The starting design is a nanobody (VHH) that sits against an N-acetyltransferase from Actinomycetota, with CDR1 lying along an acidic helical surface and CDR3 reaching across to nearby loops and a strand. All structures and changes in binding described here come from computation, with no confirmation by measurement.

Target: MASGRPSGARSTAPEERSPVESNPSSVVLETDRLVLRTLVPADLDALAALYADPEVRRYFPDGTRTRKETREELDWIIDVYYGRYGYGLWATVLKETGAFIGRCGLLPWEIEGRTEVEVAYLLDRSHWGRGLATEAARAIAGHAFATLPVDRLICLIDPENSASRNVATRLGMSLLWKDYVDEYGTCDVYALPRDGVLL

Starting design: QVQLVESGGGLVQPGGSLRLSCVASGFSSSLFNSNWFRQAPGKEREFVAGVSSRDGSTYYADSVKGRFTVSRDDAKNTVYLQMNSLKPEDTGVYYCKREFRSLGMFLWGQGTQVTVSS

Predicted starting complex, target first:
Amino acid sequence: MASGRPSGARSTAPEERSPVESNPSSVVLETDRLVLRTLVPADLDALAALYADPEVRRYFPDGTRTRKETREELDWIIDVYYGRYGYGLWATVLKETGAFIGRCGLLPWEIEGRTEVEVAYLLDRSHWGRGLATEAARAIAGHAFATLPVDRLICLIDPENSASRNVATRLGMSLLWKDYVDEYGTCDVYALPRDGVLL
Amino acid sequence: QVQLVESGGGLVQPGGSLRLSCVASGFSSSLFNSNWFRQAPGKEREFVAGVSSRDGSTYYADSVKGRFTVSRDDAKNTVYLQMNSLKPEDTGVYYCKREFRSLGMFLWGQGTQVTVSS
């Protein structure tokens, strides 16, 4: 049974925040075509545009997000995940254009009493079909095995989401649980053991 | 600090009522599904009730349907569990959990004891 983990919203300072620089972004990974860097508050507009697209969010049970909801997630990732875990979701930037094209990274889960780490990937529609999600996910998996004491990585994938499944398969993941059911719906769980080959 | 704190537990006679509260601090609760679990002595923690962040839909374990009601007050970052017609079988430590499944974001409270006995 997992215990609750504290997660931090930023402690409010007594003073009004000035319009000075936010926390600087740090590059986490580079690939042939991508830079993965920590998210910063200035990413809100790009992330909100991504999360407002119903086709991007098609397989997410909670659907699209408002700007306010996106800000709450962004603040959680920045203020809680990076400090507590040393990982989270990262801005995914295309080197060729410098454009924010999505967010990809690692997420913690408790599943069947075990702590699991998910490889997560989400790109805007204009960049689908170019192998970019696979490129990001492969680099993320390598990073996770190099830096975290985990025996495996997972992906949680809607059974109807063939594109996400194809990324997991290209990483070398195998189906761990078909039609895994929790209080929020059904998903397929894929896993990649530490000694798996990343292509 | 980000945390969940349960309160409202206690000793109550069979047929009685209690109202549990789960207060979130240090984060906004609007993205999180809110769930109640309980753990009886010698048993594993089990789902009791929950409320979806998206549409407010509520869900209940069969053993509590019709007797328990979960609700939220987003302005207070608080989730409630109204427990009516309590039975000795409802005895246990009650935990709240906030979870946003699509991101793996979760937090557990420390628990509050509920004891139903004559």

Residues are numbered sequentially along each chain, without an antibody numbering scheme. The binder's Val2, Phe27, Phe32 and Met105 gather around the target's Trp76, while its Ser28 and Ser30 hydrogen-bond to the target's Glu72. In CDR3, the backbone at Gly104 and Met105 bonds to the target's Tyr81, and Arg101 forms a salt bridge with the target's Asp182. Each round alters the working design, the best binder found up to that point.

Round 1 makes three CDR3 substitutions, p.Phe100Arg, p.Ser102Asn and p.Leu103Pro. Phe100 rests on the target's Asp62 and Arg65, Ser102 only grazes that loop and Trp109, and Leu103 lies against the target's Glu73 and Leu107. Looking at the trio, the predicted binding verdict is favorable, and all three enter the working design. In a shifted pose, Arg100 pairs with the target's Glu73, though it sits near the like-charged Arg65. Asn102 packs against the target's Phe60 and hydrogen-bonds to Asp62 and Arg65, while Pro103 adds the target's Leu89 to leucine's contacts. Better polar pairing and a stiffer loop may both help, but the credit cannot be divided here.

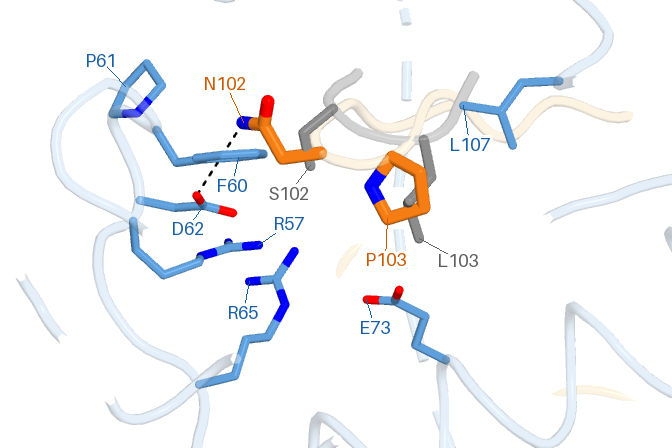
Substitutions p.Leu103Pro and p.Ser102Asn near the target's Phe60, Asp62, Arg65, Glu73 and Leu107, with old side chains gray, new ones orange and target residues blue. These views use one predicted model apiece and draw its polar contacts as dashes; the description keeps to bonds found in a majority of the models.

Round 2 tries p.Asn102Trp, p.Pro103Arg and p.Phe106Thr. Asn102 and Pro103 hold the contacts just described, and Phe106 lies on the target's Pro108, Trp109 and Glu110. Against the working design, this variant loses heavily on predicted affinity. No reliable pose emerges, so the cause is uncertain, though two much larger residues may simply crowd the site.

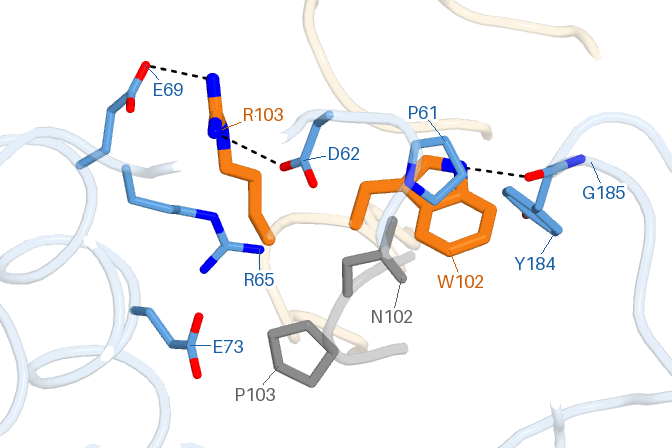
Substitutions p.Asn102Trp and p.Pro103Arg with the target's Asp62, Arg65, Glu69 and Glu73.

Round 3 tests p.Arg101Phe, where the arginine lies against the target's Trp109 and Tyr184 and pairs with Asp182. Put simply, the substitution is predicted to make the binder stick less tightly, and it is dropped. The variant cannot be placed with confidence. Phenylalanine cannot form the salt bridge, which may matter in this version of the interface.

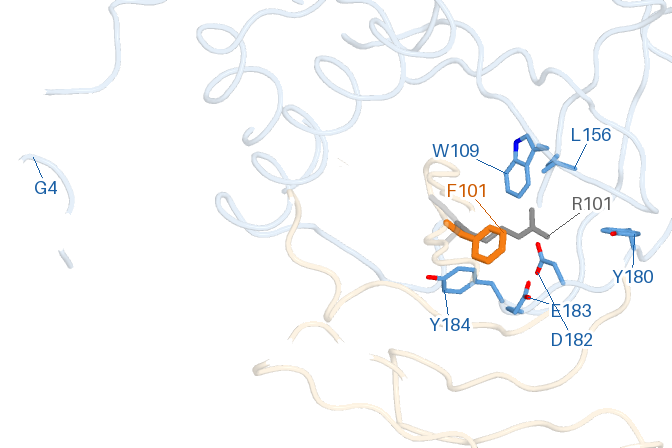
Substitution p.Arg101Phe with the target's Trp109, Asp182, Glu183 and Tyr184.

Round 4 combines p.Asn33Trp, p.Asn35Ser and p.Phe106Tyr. Asn33 hydrogen-bonds to the target's Glu183 and Tyr184, Asn35 brushes Glu183, and Phe106 covers the target's Pro108 to Glu110. For this set, the computed binding verdict is strongly unfavorable. The model settles on no clear pose. Trading a small hydrogen-bonding residue for tryptophan is one suspect, but nothing isolates it.

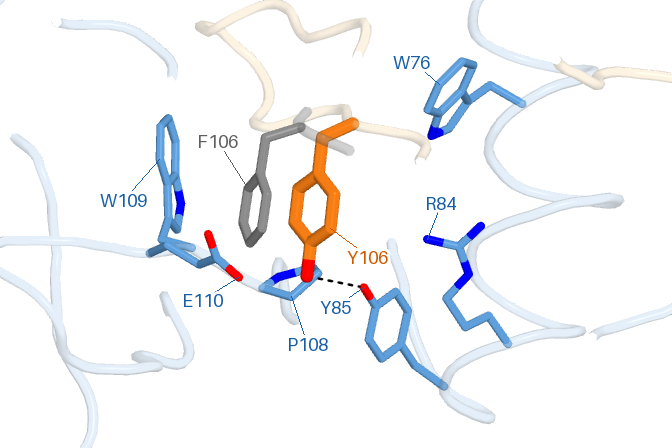
Substitution p.Phe106Tyr with the target's Trp76, Pro108, Trp109 and Glu110.

Round 5 reverses an earlier change with p.Asn102Ser. The asparagine touches the target's Phe60 and bonds to Asp62 and Arg65. Against the working design, the serine variant loses on predicted affinity, so asparagine stays. Serine keeps the Phe60 contact and the backbone bond to Arg65 but loses the bond to Asp62. The longer amide probably earns its place by reaching that carboxylate.

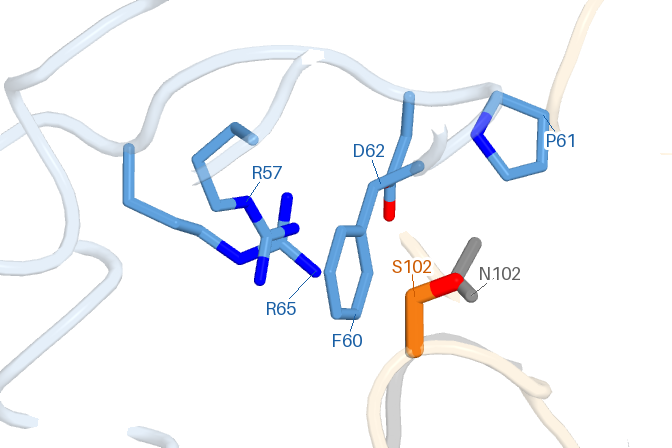
Substitution p.Asn102Ser with the target's Phe60, Asp62 and Arg65.

Round 6 brings p.Ser28Ala, p.Asn35Gln and p.Arg54Val. Ser28 rests on the target's Glu72, while Asn35 and CDR2's Arg54 only skim the target's Glu183. In short, the set is expected to make the binder stick far less tightly. There is no dependable pose, and these light contacts do not explain so large a loss.

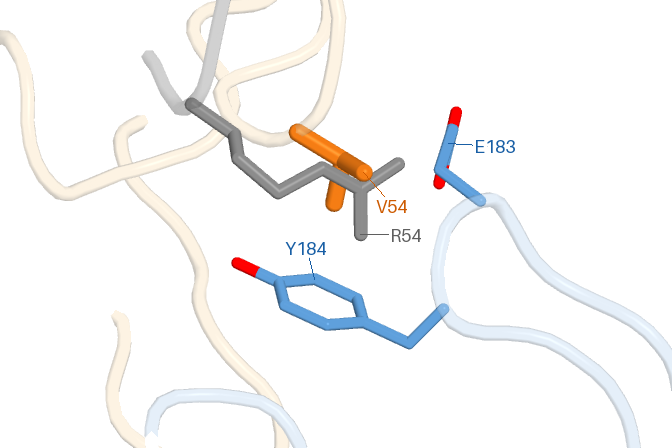
Substitution p.Arg54Val with the target's Glu183 and Tyr184.

Round 7 tests p.Gly104Pro, at a glycine whose backbone hydrogen-bonds to the target's Tyr81. Looking at this substitution, the predicted binding verdict is strongly favorable, and it joins the working design. Proline keeps the bond and adds packing against the target's Leu107 and Trp109. A few contacts lapse, including the salt bridge from the binder's Arg100 to the target's Glu73. The likely gain is a side chain covering a nonpolar surface that glycine leaves bare, perhaps aided by a more rigid loop.

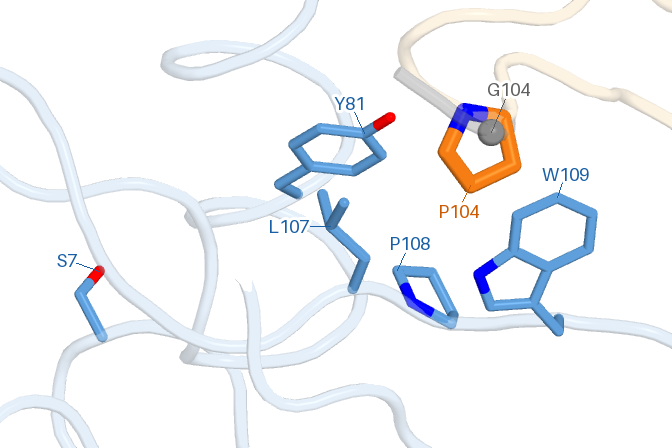
Substitution p.Gly104Pro with the target's Tyr81, Leu107, Pro108 and Trp109.

Round 8 moves to CDR1 with p.Ser29Leu and p.Leu31Thr. Ser29 has no lasting contact, and Leu31 now only brushes the target's Glu69. Against the working design, the pair wins on predicted affinity and is carried forward. Leu29 settles on the target's Trp76, while Thr31 fits against the target's Lys68, Glu69 and Glu72, bonding to Glu72 through both side chain and backbone. The pose shifts, bringing the binder's Phe27 onto the target's Asp75 and Asp79. Each new residue seems suited to its surroundings, a hydrocarbon beside an indole ring and a hydroxyl beside a carboxylate, though their separate shares are unknown.

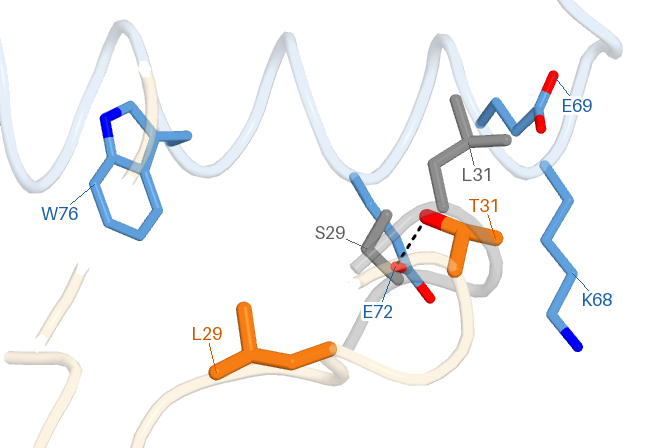
Substitutions p.Leu31Thr and p.Ser29Leu with the target's Lys68, Glu69, Glu72 and Trp76, the old binder laid onto the new pose.

Round 9 pairs p.Arg101Tyr with p.Met105Asn. Arg101 now lies on the target's Tyr184 and bonds through its backbone to Arg65, and Met105 packs against the target's Glu73 and Trp76. Put simply, the pair is predicted to loosen the binder's hold greatly. No trustworthy pose is found. Short, polar asparagine may be a poor replacement for methionine beside tryptophan, but the tyrosine could also be responsible.

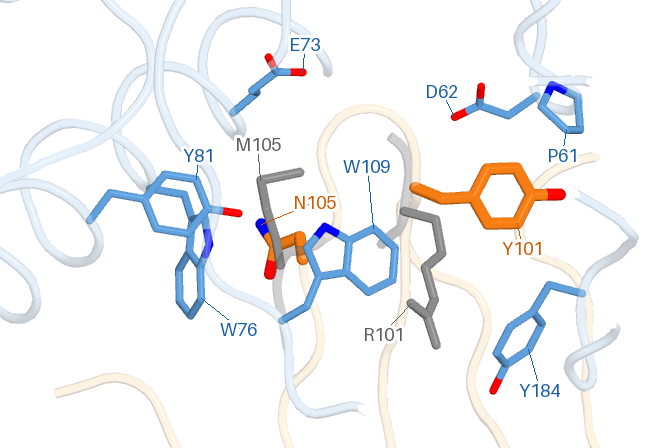
Substitutions p.Arg101Tyr and p.Met105Asn with the target's Glu73, Trp76, Trp109 and Tyr184.

Round 10 retries p.Arg101Phe in the updated design, where the arginine's partners are the target's Arg65 and Tyr184. This time the computed binding verdict is neutral, and arginine is retained. Phenylalanine reproduces both contacts. The contrast with round 3 may arise because the arginine no longer has a steady salt bridge to lose.

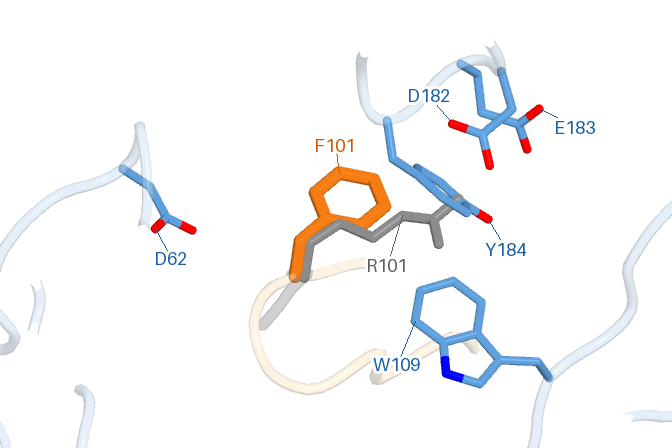
Substitution p.Arg101Phe with the target's Trp109, Asp182 and Tyr184.

Round 11 tests p.Gly26Leu, at a CDR1 glycine with no regular contact. Against the working design, the variant ties on predicted affinity and is not kept. Leucine merely grazes the target's Asp79. The binder's Gln1 gains contacts nearby as its Val2 loses a bond to the target's Arg84, suggesting a rearrangement at the rim with little net effect.

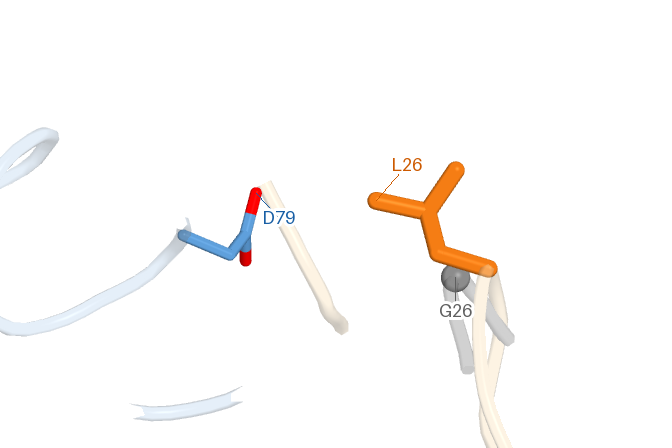
Substitution p.Gly26Leu with the target's Asp79.

Round 12 restores two starting residues with p.Thr31Leu and p.Asn102Ser. Thr31 bonds to the target's Glu72, and Asn102 to the target's Arg57, Asp62 and Arg65. In plain terms, the pair is expected to make the binder stick much less tightly. The pose moves, Leu31 touches only the target's Glu69, and Ser102 loses the bonds to Arg57 and Asp62. Serine alone is costly in round 5, and losing threonine's bonds to Glu72 probably adds to the damage.

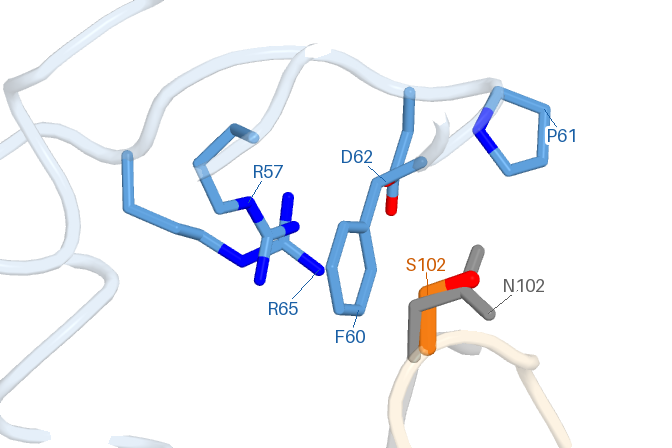
Substitution p.Asn102Ser with the target's Arg57, Phe60, Asp62 and Arg65.

Round 13 tries p.Arg101Val, again replacing the residue that meets the target's Arg65 and Tyr184. Looking at valine, the predicted binding verdict is strongly unfavorable. The pose is too uncertain to read. Since phenylalanine is tolerated in this same design, lost charge is an unlikely explanation. Valine may be too short to reach Tyr184, or its branching close to the backbone may distort the loop.

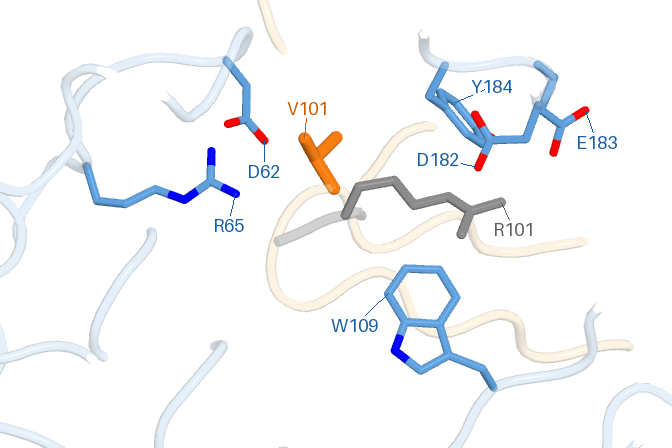
Substitution p.Arg101Val with the target's Arg65, Trp109 and Tyr184, the variant laid onto the earlier design's pose.

Round 14 tests p.Leu29Glu, where leucine rests on the target's Trp76. Against the working design, the variant loses by a wide margin on predicted affinity. Glutamate leaves the tryptophan and only skims the target's Glu72, and in the shifted pose the binder's Phe27 comes off the target's Asp75 and Asp79. The substitution probably costs twice, removing nonpolar packing and bringing negative charge to an acidic helix.

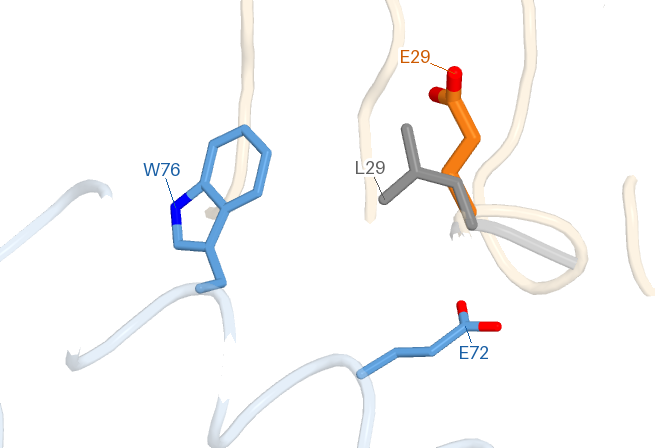
Substitution p.Leu29Glu with the target's Glu72 and Trp76.

Round 15 combines p.Phe32Leu, p.Arg100Glu and p.Arg101Lys. Phe32 lies on the target's Trp76, Arg100 engages the target's Glu69 and once more Glu73, and Arg101 meets the target's Arg65 and Tyr184. Put simply, the trio is predicted to make the binder stick far less tightly. The pose shifts and Leu32 scarcely reaches Trp76. Glu100 pairs with the target's Arg65 but sits near its like-charged Asp62, and Lys101 pairs with the target's Asp182. These new salt bridges apparently cannot offset the losses, which include Asn102's bond to Asp62.

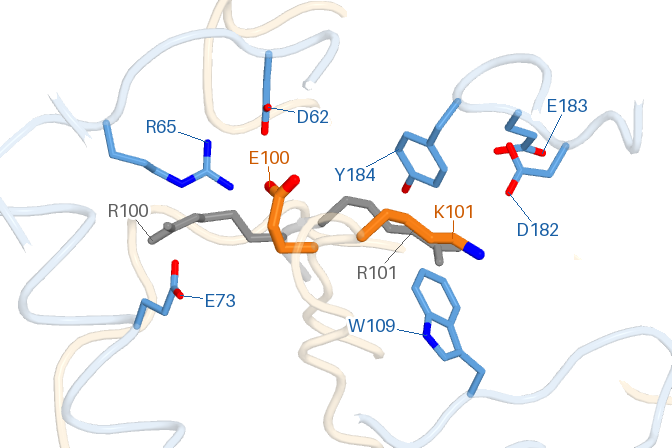
Substitutions p.Arg101Lys and p.Arg100Glu with the target's Asp62, Arg65, Glu73 and Asp182.

Round 16 makes p.Phe27Met, p.Arg54Lys and p.Pro104Gln. Phe27 covers the target's Asp75, Trp76 and Asp79. Arg54 bonds to the target's backbone at Asp62 and Thr64 and pairs with Glu69, while Pro104 meets the target's Tyr81, Leu107 and Trp109. For these three, the computed binding verdict is neutral, and the working design stands. Met27 keeps the same partners, Lys54 has no stable contact, and Gln104 retains Tyr81 and Trp109. Unless opposing effects cancel, Arg54's bonds add little, and having a side chain against Trp109 may matter more than proline's rigidity.

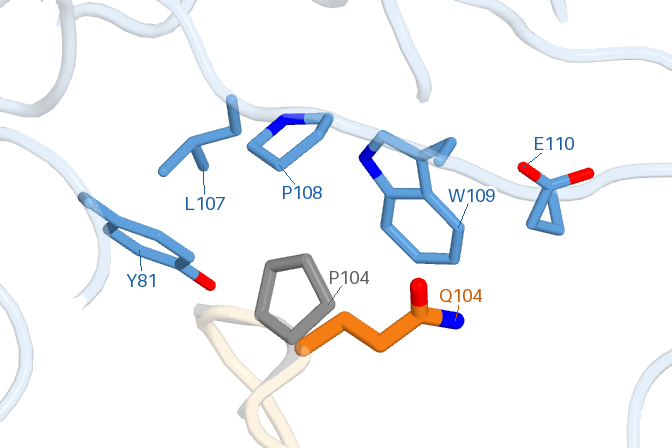
Substitution p.Pro104Gln with the target's Tyr81, Leu107 and Trp109.

Round 17 introduces p.Asn102Ser, p.Pro103Gly and p.Pro104Gly. Asn102 grips the target's loop around Asp62, and the prolines between them cover the target's Glu73, Tyr81, Leu89, Leu107 and Trp109. Against the working design, the variant loses badly on predicted affinity and has no well-defined pose. Rounds 5 and 7 already disfavor Ser102 and Gly104, and adjacent glycines probably leave the loop both bare and floppy.

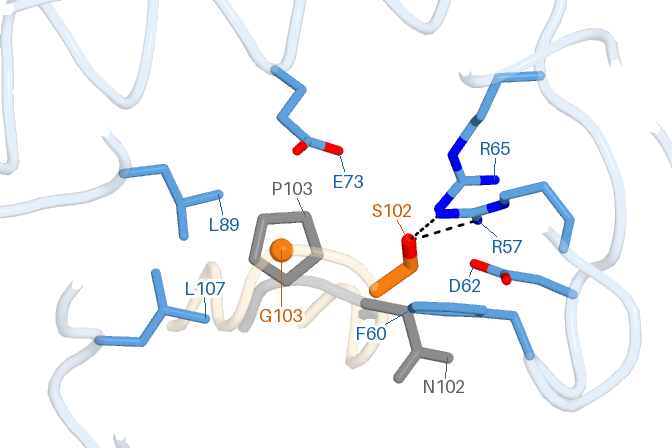
Substitutions p.Asn102Ser and p.Pro103Gly with the target's Asp62, Glu73, Leu89 and Leu107.

Round 18 tries p.Leu29Tyr, p.Phe32Leu and p.Phe106Asp. Leu29 and Phe32 both rest on the target's Trp76, which Phe106 now only brushes. In short, the set is expected to make the binder stick less tightly, and it is set aside. Tyr29 keeps Trp76, bonds to its backbone and also reaches the target's Glu72 and Asp75. Leu32 leaves the tryptophan, Asp106 hardly meets it, and the binder's Val2 loses its bonds to the target's Asp79 and Arg84. Weaker packing at position 32 would fit round 15 as well, although neither round isolates it.

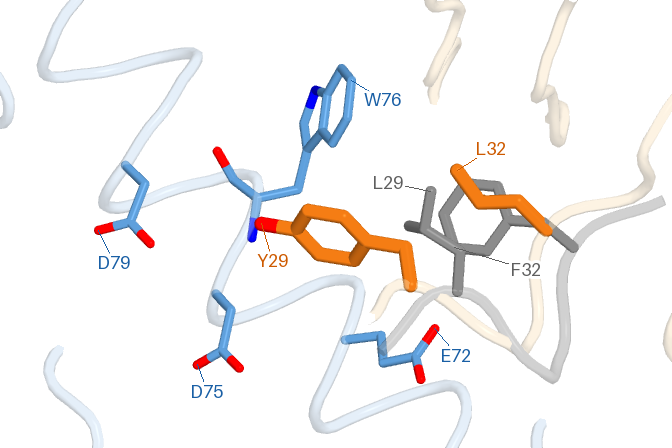
Substitutions p.Leu29Tyr and p.Phe32Leu with the target's Glu72, Asp75, Trp76 and Asp79.

The best design overall is the one reached in round 8, carrying p.Ser29Leu, p.Leu31Thr, p.Phe100Arg, p.Ser102Asn, p.Leu103Pro and p.Gly104Pro. It is predicted to bind far better than the starting design, and its interface is modelled with confidence.

Final design: QVQLVESGGGLVQPGGSLRLSCVASGFSLSTFNSNWFRQAPGKEREFVAGVSSRDGSTYYADSVKGRFTVSRDDAKNTVYLQMNSLKPEDTGVYYCKRERRNPPMFLWGQGTQVTVSS

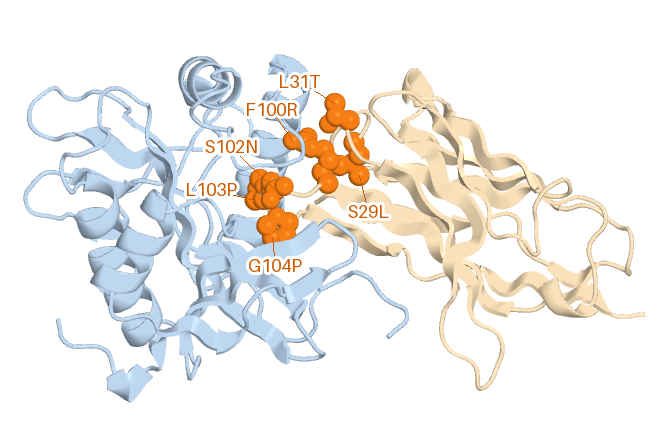
The whole final complex, with the target pale blue, the binder pale orange and the side chains that differ from the start as orange spheres.

The predictions favor a binder that covers this target's nonpolar patches and offers hydrogen-bond donors to the acids between them. Around the target's Trp76, they favor hydrophobic side chains, with leucine at binder position 29 the best supported, alongside Phe27, Phe32 and Met105. Threonine at 31 suits the target's Glu72, and arginine at 100 suits its Glu69 and Glu73, although neither is tested alone. In CDR3, the clearest preferences are asparagine at 102, reaching the target's Asp62, and proline over glycine at 104, where Pro103 and Pro104 together cover the target's Tyr81, Leu89, Leu107 and Trp109. Position 101 appears to need a side chain long enough to lie on the target's Tyr184, with arginine the safer choice across designs. The predictions argue against glutamate at 29, valine at 101, serine at 102 and a return to glycine at 104, and they give no reward for extra bulk at position 26 on the rim.